# Side-chain swaps in a nanobody against a GIY-YIG domain protein

The nanobody covered a patch of loops, strands and helix on a GIY-YIG domain-containing protein from an Omnitrophica bacterium, where aliphatic and aromatic side chains lay beside acidic ones. All structures and outcomes described here were computed, and binding was never measured.

Target sequence: MASLNMQGPYVLVPDKIDEVVPAKTPGNYAIGYVADSDFIVRYVGRASTDLNRELKGMVYRLSDCLFFKFSMAKSSKEAFKKECINYHDFGGNTQLKNTGHPVRRNGEEDWKCPCCDV

Starting nanobody: QVQLQESGGGLVQPGGSLRLSCAASGSISNIEAIGWYRQAPGKQREQVATIVGKIVIDYADSVKGRFTISRDNAKNTVYLQMNSLKPEDTAVYYCNAFWQDSSGRLRDSWGQGTQVTVSS

Here is the predicted structure of the unmutated complex.
């Protein structure tokens, strides 16, 4: 059984995000729904600088995905690696609502996915 | 510890309207999300409309502009106003709530369902 190693689930609304998620820090998140007390992962992501702000940008984006989990990362590079691991562990774009593999942004061109050659 | 009771279902002609009600009781201060799901014969249960937290509302695309969810906190009741009903809306409609129990674990509660039939 794949594991996120994250806190939650919490309802995906701005007030709850402010209550539980620190600002101005990198981290990872998963968004999904709850069935029979199990959190079902439907989307995974990362924040390079501000996890609180990143999660607020996801409110209203995914229908019927009303809950989130999150974790803090030591750095944006560690958040990229964890996003890659989560993406692959939960089935990639065949199972997740993510449209593709986690992307590299400016200054991240030499970062490698720990799970594949992308 | 959250109990839900639906009412308001019935038979209606295409283009008609119905208003469903869901009365919540028990540990209602612990409710994190409350709303409506539906299940038509031979189909999977699908979300219709949910109030998440205090102000975020999520509608299924198929009902946007026709259905409105609202909440009366004084009566602990959630309503689904269904306008411009179509035969495709025929289903059993379930009230659903997600709430935290005393241990902090997230639980779900479901009503027994109320039948909505849209037919000429």
């Amino acid at each position: 059984m794949a594991s996120l190693n994250m806190q939650g689930p919490y309802v995906l609304v701005p007030d709850k995000i402010d209550e539980v998620v620190p600002a101005k820090t990198p981290g990872n998140y998963a968004i999904g729904y709850v069935a029979d007390s199990d959190f079902i992962v439907r989307y995974v992501g990362r924040a390079s600088t501000d996890l609180n702000r990143e999660l607020k940008g996801m409110v209203y984006r995914l229908s019927d995905c009303l809950f989130f989990k999150f974790s803090m990362a030591k750095s944006s590079k560690e958040a990229f690696k964890k996003e890659c691991i989560n993406y692959h562990d939960f089935g990639g774009n065949t199972q997740l609502k993510n449209t593709g593999h986690p992307v590299r942004r400016n200054g991240e061109e030499d970062w490698k996915c720990p799970c594949c050659d992308v | 510890q959250v109990q839900l009771q639906e009412s308001g279902g019935g038979l209606v002609q295409p283009g008609g309207s119905l208003r469903l009600s869901c009365a919540a009781s028990g540990s209602i201060s612990n409710i994190e999300a409350i709303g409506w799901y539906r299940q038509a014969p031979g189909k999977q249960r699908e979300q219709v409309a949910t109030i998440v937290g205090k102000i975020v509302i999520d509608y299924a695309d198929s009902v946007k502009g026709r259905f409105t969810i609202s909440r009366d906190n004084a009566k602990n009741t959630v309503y689904l106003q269904m306008n411009s009903l179509k035969p495709e809306d025929t289903a059993v409609y379930y009230c659903n709530a997600f709430w935290q129990d005393s241990s902090g674990r997230l639980r779900d509660s479901w009503g027994q369902g109320t039948q909505v039939t849209v037919s000429s």

Residues are numbered sequentially along each chain, not by an antibody scheme. At the start, the binder's CDR2 lay across target V11, V13, V59, Y60 and L66, and its CDR3 rested on target V34 and F67. Binder Y37, Q47 and D58 met target D64. Each variant was built from and compared with the parent, the best design up to that point.

Variant 1. Q100R replaced a CDR3 glutamine that had no lasting contact with the target. The swap was predicted to be helpful and was carried forward. The arginine formed a hydrogen bond to the backbone of target P9, probably because its longer side chain could reach that loop.

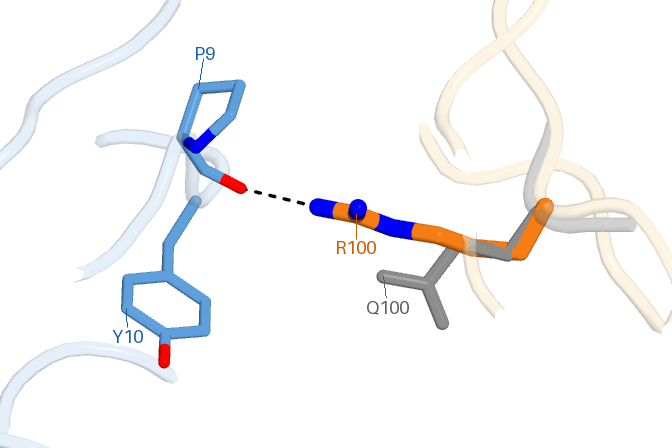
Q100R beside target P9 and Y10, with the old side chain in gray, the new one in orange and target residues in blue. Dashes in these pictures mark polar contacts in a single prediction; the discussion ignores those that don't recur across predictions.

Variant 2. G53A changed a CDR2 glycine that grazed target V13, and L106I changed a CDR3 leucine that rested on target V34 and F67 and made a backbone hydrogen bond to S37. The pair was predicted to be harmful and was dropped. Binder A53 pressed on V13, and I106 kept both hydrophobic partners but not the bond. Binder V56 also lost target V59, and binder D58 lost target D64 and L66. CDR2 may have shifted, although neither swap could be singled out.

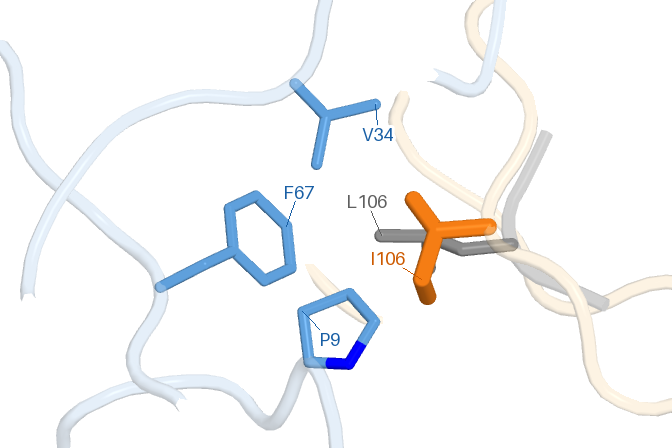
L106I with target P9, V34 and F67.

Variant 3. E32V in CDR1 and G53Y in CDR2 replaced residues that only brushed target V11 and V13, respectively. Together they were predicted to be very harmful, and the parent was retained. The nanobody could not be placed reliably on the target, so no contacts were available to explain the result.

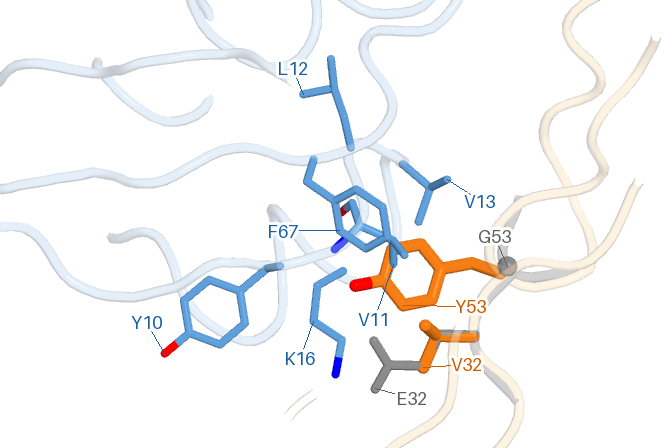
G53Y and E32V, overlaid on the parent's pose, near target V11, V13 and K16.

Variant 4. V56K put lysine in place of a CDR2 valine that sat against target V13, V59 and Y60. This was predicted to be helpful, and the variant became the parent. The lysine kept those contacts and added hydrogen bonds to the backbone of target L12 and V59. Its hydrocarbon stem probably stood in for valine while its amine reached the carbonyls. That gain apparently outweighed the loss of hydrogen bonds from binder Y37 to target D64 and from binder L106 to target S37.

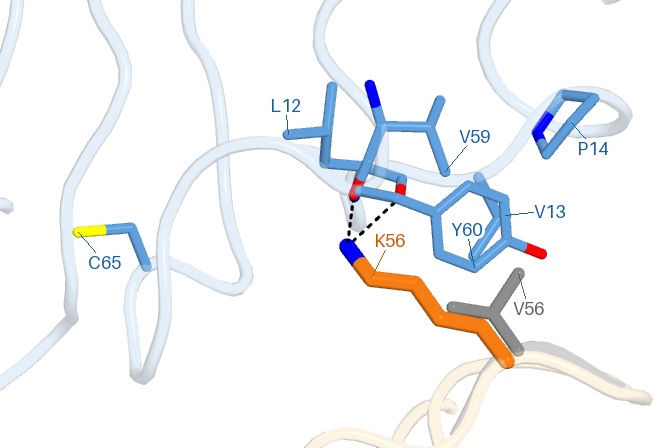
V56K among target L12, V13, V59 and Y60.

Variant 5. V52L lengthened a CDR2 valine nestled among target V11, V13 and L66, while F98M replaced a CDR3 ring lying on target V34 and F67. The combination was predicted to be very harmful and was discarded. Binder M98 kept both partners, but L52 retained only L66, and binder D108 came close to the like-charged target D36. A poor fit of leucine was plausible, but its effect could not be separated from removal of the ring.

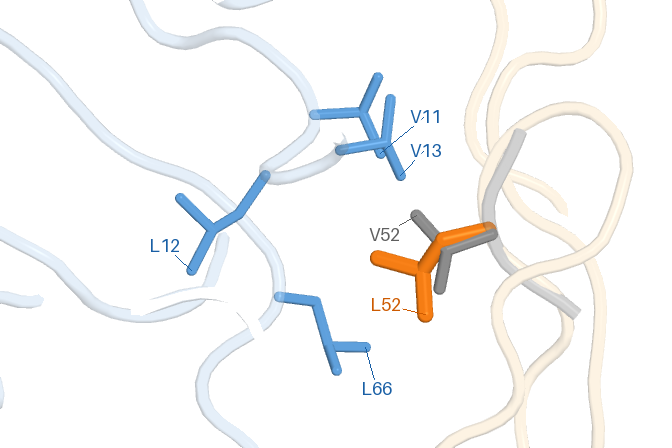
V52L with target V11, L12, V13 and L66.

Variant 6. S29D introduced an acid at a CDR1 position with no persistent target contact. It was predicted to be harmless but brought no gain, so the parent stood. The aspartate also stayed clear of the target, which probably explained the tolerance.

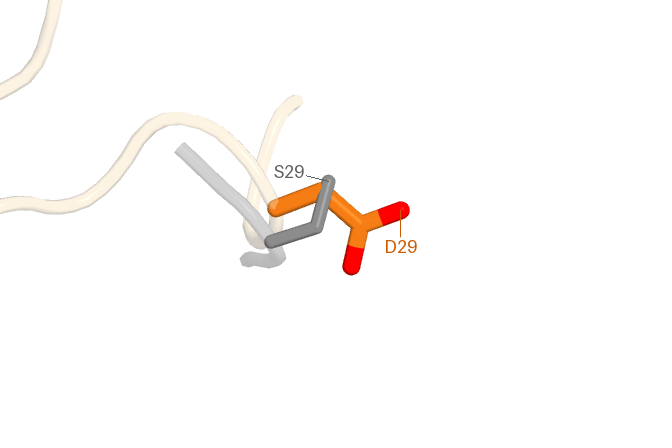
S29D, with no target residue near enough to be drawn.

Variant 7. I55T in CDR2 and D108E in CDR3 altered residues that did not steadily engage the target. The pair was predicted to be helpful, and both swaps were kept. Binder T55 remained out of contact, E108 lightly touched target V34 and D36, and binder D58 lost a contact with target S63. These small changes did not explain the gain or show which swap produced it.

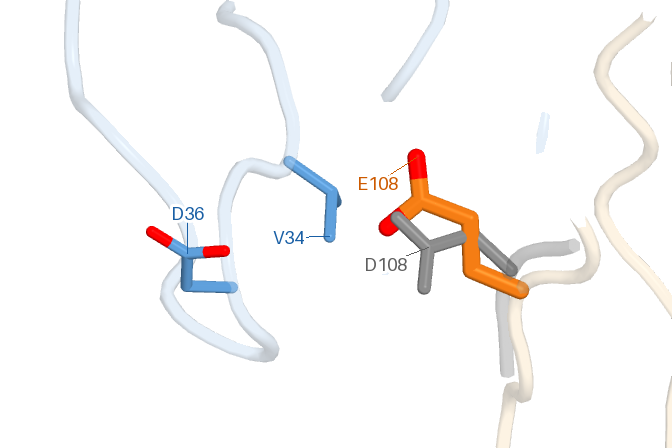
D108E beside target V34 and D36.

Variant 8. Y59F removed the hydroxyl from a CDR2 tyrosine that grazed target S63, and F98R replaced the ring on target V34 and F67. Predicted to be very harmful, the pair was not adopted. The nanobody took a different pose, with its F59 out of contact and its R98 lying against target V11, L66 and F67 and hydrogen bonding to the L66 backbone. A charge may have been ill suited to the ring's hydrophobic site, though Y59F could have contributed.

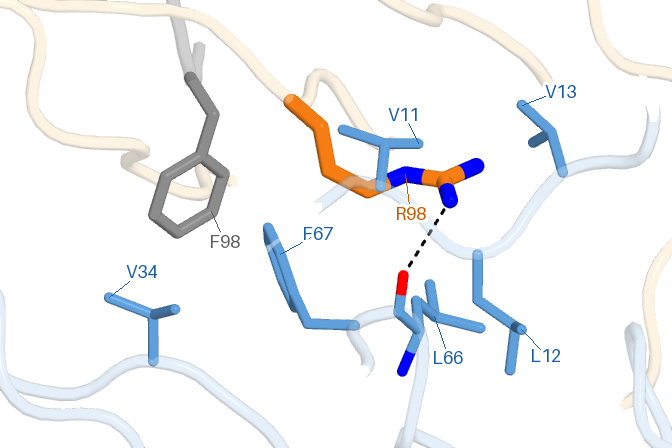
F98R with target V11, V34, L66 and F67.

Variant 9. V52F alone enlarged the valine that contacted target V11, V13 and L66. It was predicted to be very harmful, and valine stayed. The ring touched target L66 and F67 but lost V11 and V13, while binder Q47 and T50 came away from target D64 and L66, respectively. Leucine had lost the same two valines, suggesting that larger side chains did not fit this site.

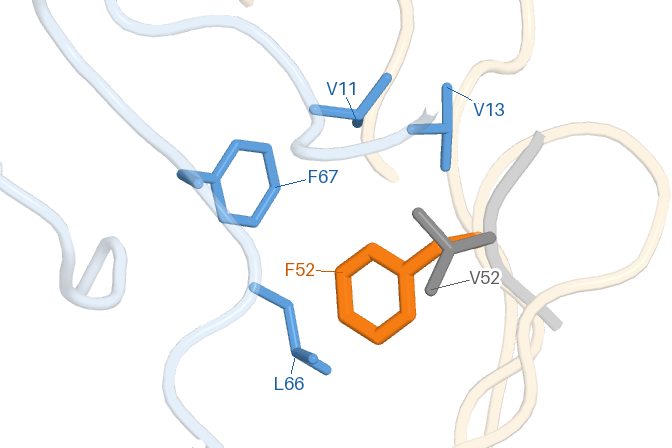
V52F among target V11, V13, L66 and F67.

Variant 10. K54V replaced a CDR2 lysine that skimmed target D15, and E108Y replaced the glutamate in light contact with target V34 and D36. These swaps were predicted to be very harmful and were set aside. No dependable pose emerged. Lost attraction to D15 and added bulk at binder position 108 were both possible causes.

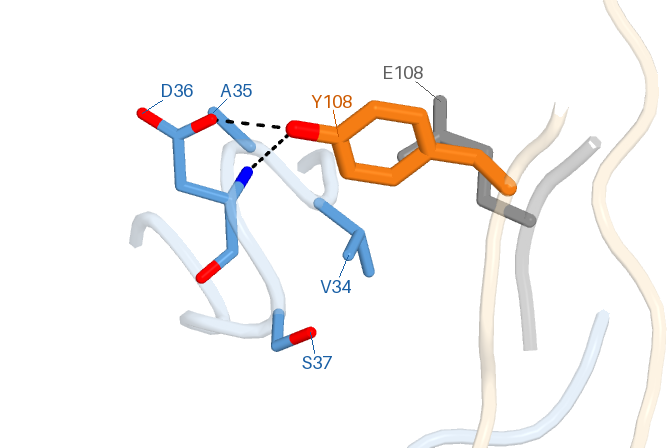
E108Y near target V34, A35, D36 and S37.

Variant 11. L106F enlarged the leucine on target V34 and F67, and E108Y again replaced the glutamate beside target V34 and D36. This pair was also predicted to be very harmful, leaving the parent unchanged. The pose was again uncertain. The shared tyrosine was a natural suspect, but it was never tested alone.

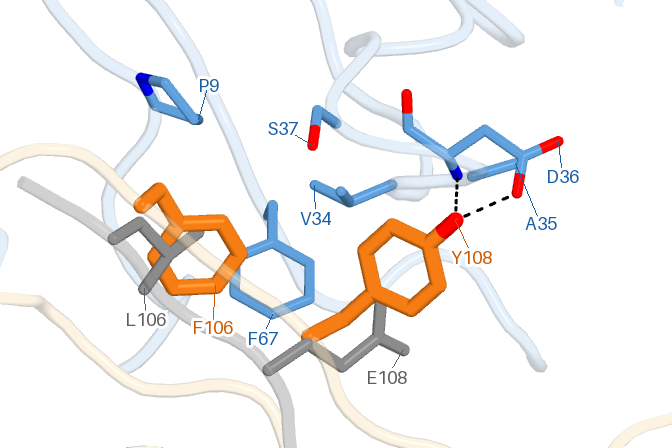
L106F and E108Y with target V34, D36 and F67.

Variant 12. E108V by itself exchanged the glutamate that brushed target V34 and D36 for a short hydrophobic residue. The swap was predicted to be harmful and was not kept. Valine made no stable contact. Removing an acid near D36 thus brought no net benefit, and glutamate's reach or polarity may have mattered, although its faint contacts offered little evidence.

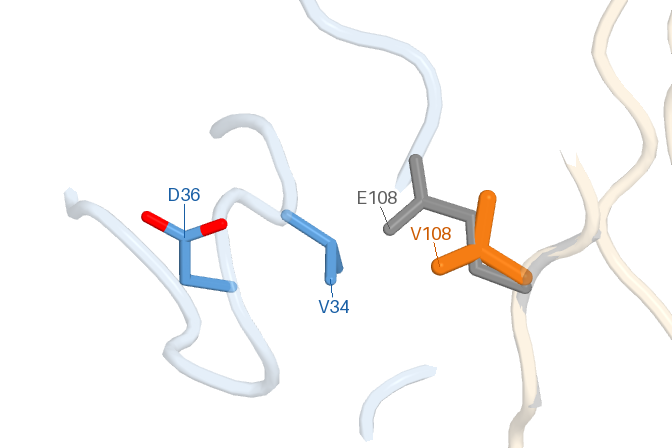
E108V beside target V34 and D36.

Variant 13. K56V removed the lysine that lay on target V13, V59 and Y60 and bonded to the L12 and V59 backbone, and R100I removed the arginine bonded to target P9. The two were predicted to be very harmful together, so both basic residues remained. Binder V56 touched only V13 and Y60, and I100 had no steady partner. Loss of the hydrogen bonds was the likely cause, in agreement with variants 1 and 4.

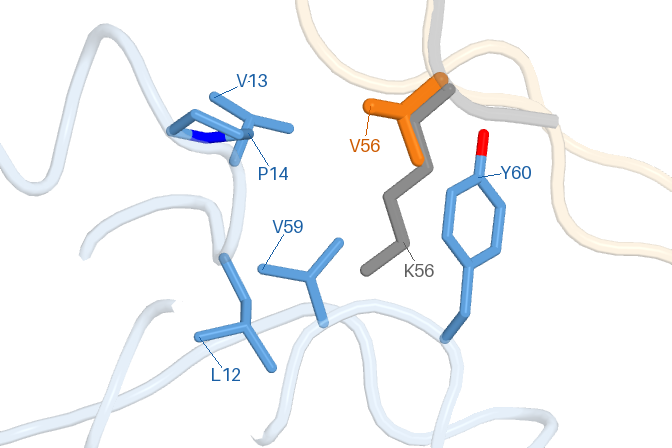
K56V among target L12, V13, V59 and Y60.

Variant 14. F98L exchanged the ring on target V34 and F67 for a smaller aliphatic side chain. This single swap was predicted to be very harmful, and phenylalanine was retained. Leucine touched the same residues, while binder L106 gained a backbone hydrogen bond to target S37. Binder E108 bonded to the backbone of target D36, bringing like charges together. That repulsion, or the loss of a broad aromatic face against F67, may have outweighed the new bonds.

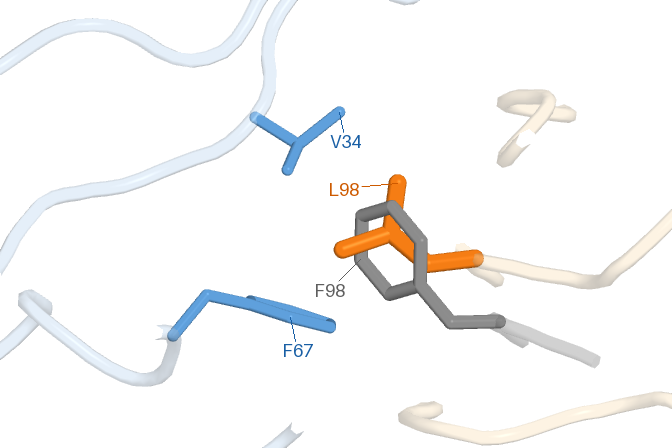
F98L with target V34 and F67.

Variant 15. V52D placed an acid where valine met target V11, V13 and L66, and F98Y added a hydroxyl to the ring on target V34 and F67. The pair was predicted to be very harmful and was dropped. The complex could not be modelled with confidence. Both swaps put polar groups at hydrophobic sites, a likely cost that could not be divided between them.

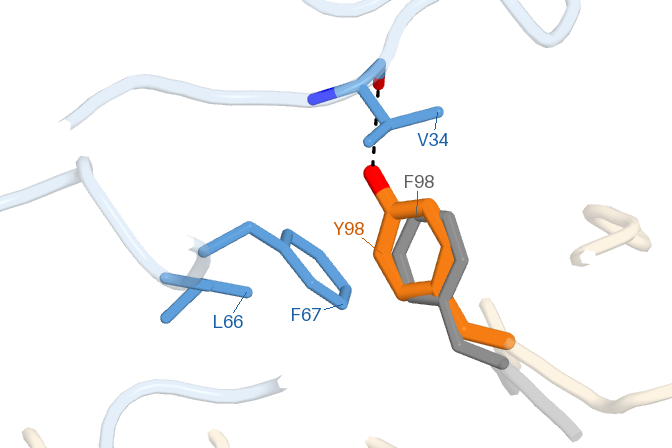
F98Y near target V34, L66 and F67.

Variant 16. T50E replaced a CDR2 threonine that leaned on target L66. It was predicted to be very harmful, and the parent stood. With no trustworthy pose, the reason remained tentative, but a longer, charged side chain was probably hard to bury against leucine.

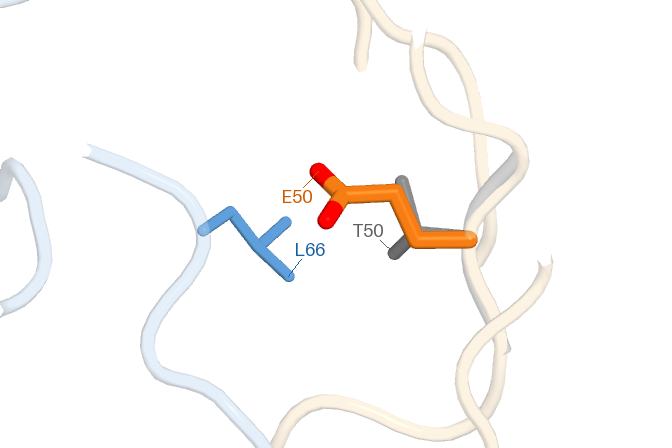
T50E, overlaid on the parent's pose, beside target L66.

Variant 17. G53W put tryptophan in place of the glycine that grazed target V13. The swap was predicted to be harmless, with no clear advantage, and was not carried forward. The ring lay against target V11, V13 and K16, so added contact alone did not ensure a gain. Its accommodation suggested that bulk at position 53 was not enough to explain variants 2 and 3, although those had an earlier parent.

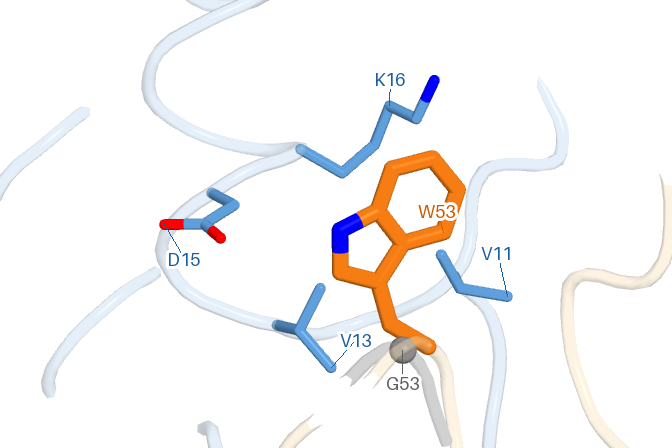
G53W with target V11, V13, D15 and K16.

The best design was variant 7, which carried I55T, V56K, Q100R and D108E. It was predicted to be far better than the starting nanobody, and its interface was modelled with confidence.

Final nanobody: QVQLQESGGGLVQPGGSLRLSCAASGSISNIEAIGWYRQAPGKQREQVATIVGKTKIDYADSVKGRFTISRDNAKNTVYLQMNSLKPEDTAVYYCNAFWRDSSGRLRESWGQGTQVTVSS

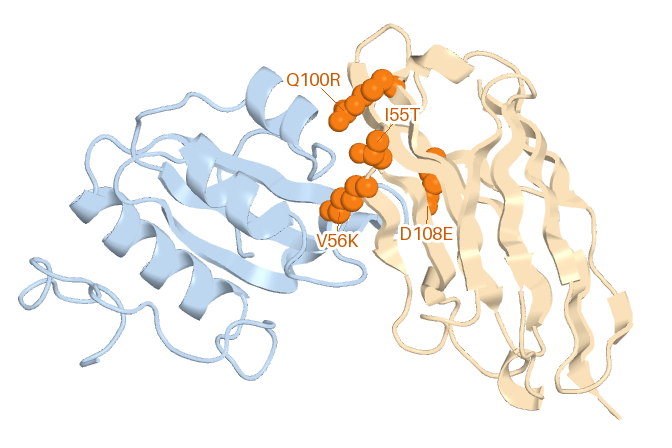
The final complex, with the target in pale blue, the binder in pale orange and side chains that differ from the start as orange spheres.

Overall, the predictions favored a closely fitted hydrophobic center. Small, uncharged binder residues suited CDR2, with T50 on target L66 and V52 among target V11, V13 and L66. In CDR3, the aromatic F98 and aliphatic L106 covered target V34 and F67. Binder Q47 and D58 met target D64 but were never varied. Around this center, the clearest predicted gains came from long hydrogen bond donors that reached the target backbone: binder K56 at target L12 and V59, and binder R100 at target P9. Glutamate was preferred to valine at binder position 108, while positions 29 and 53 each tolerated a swap without benefit. The predictions argued against a bulky residue at 52, an acid at 50 and loss of the ring at 98, and less certainly against tyrosine at 108.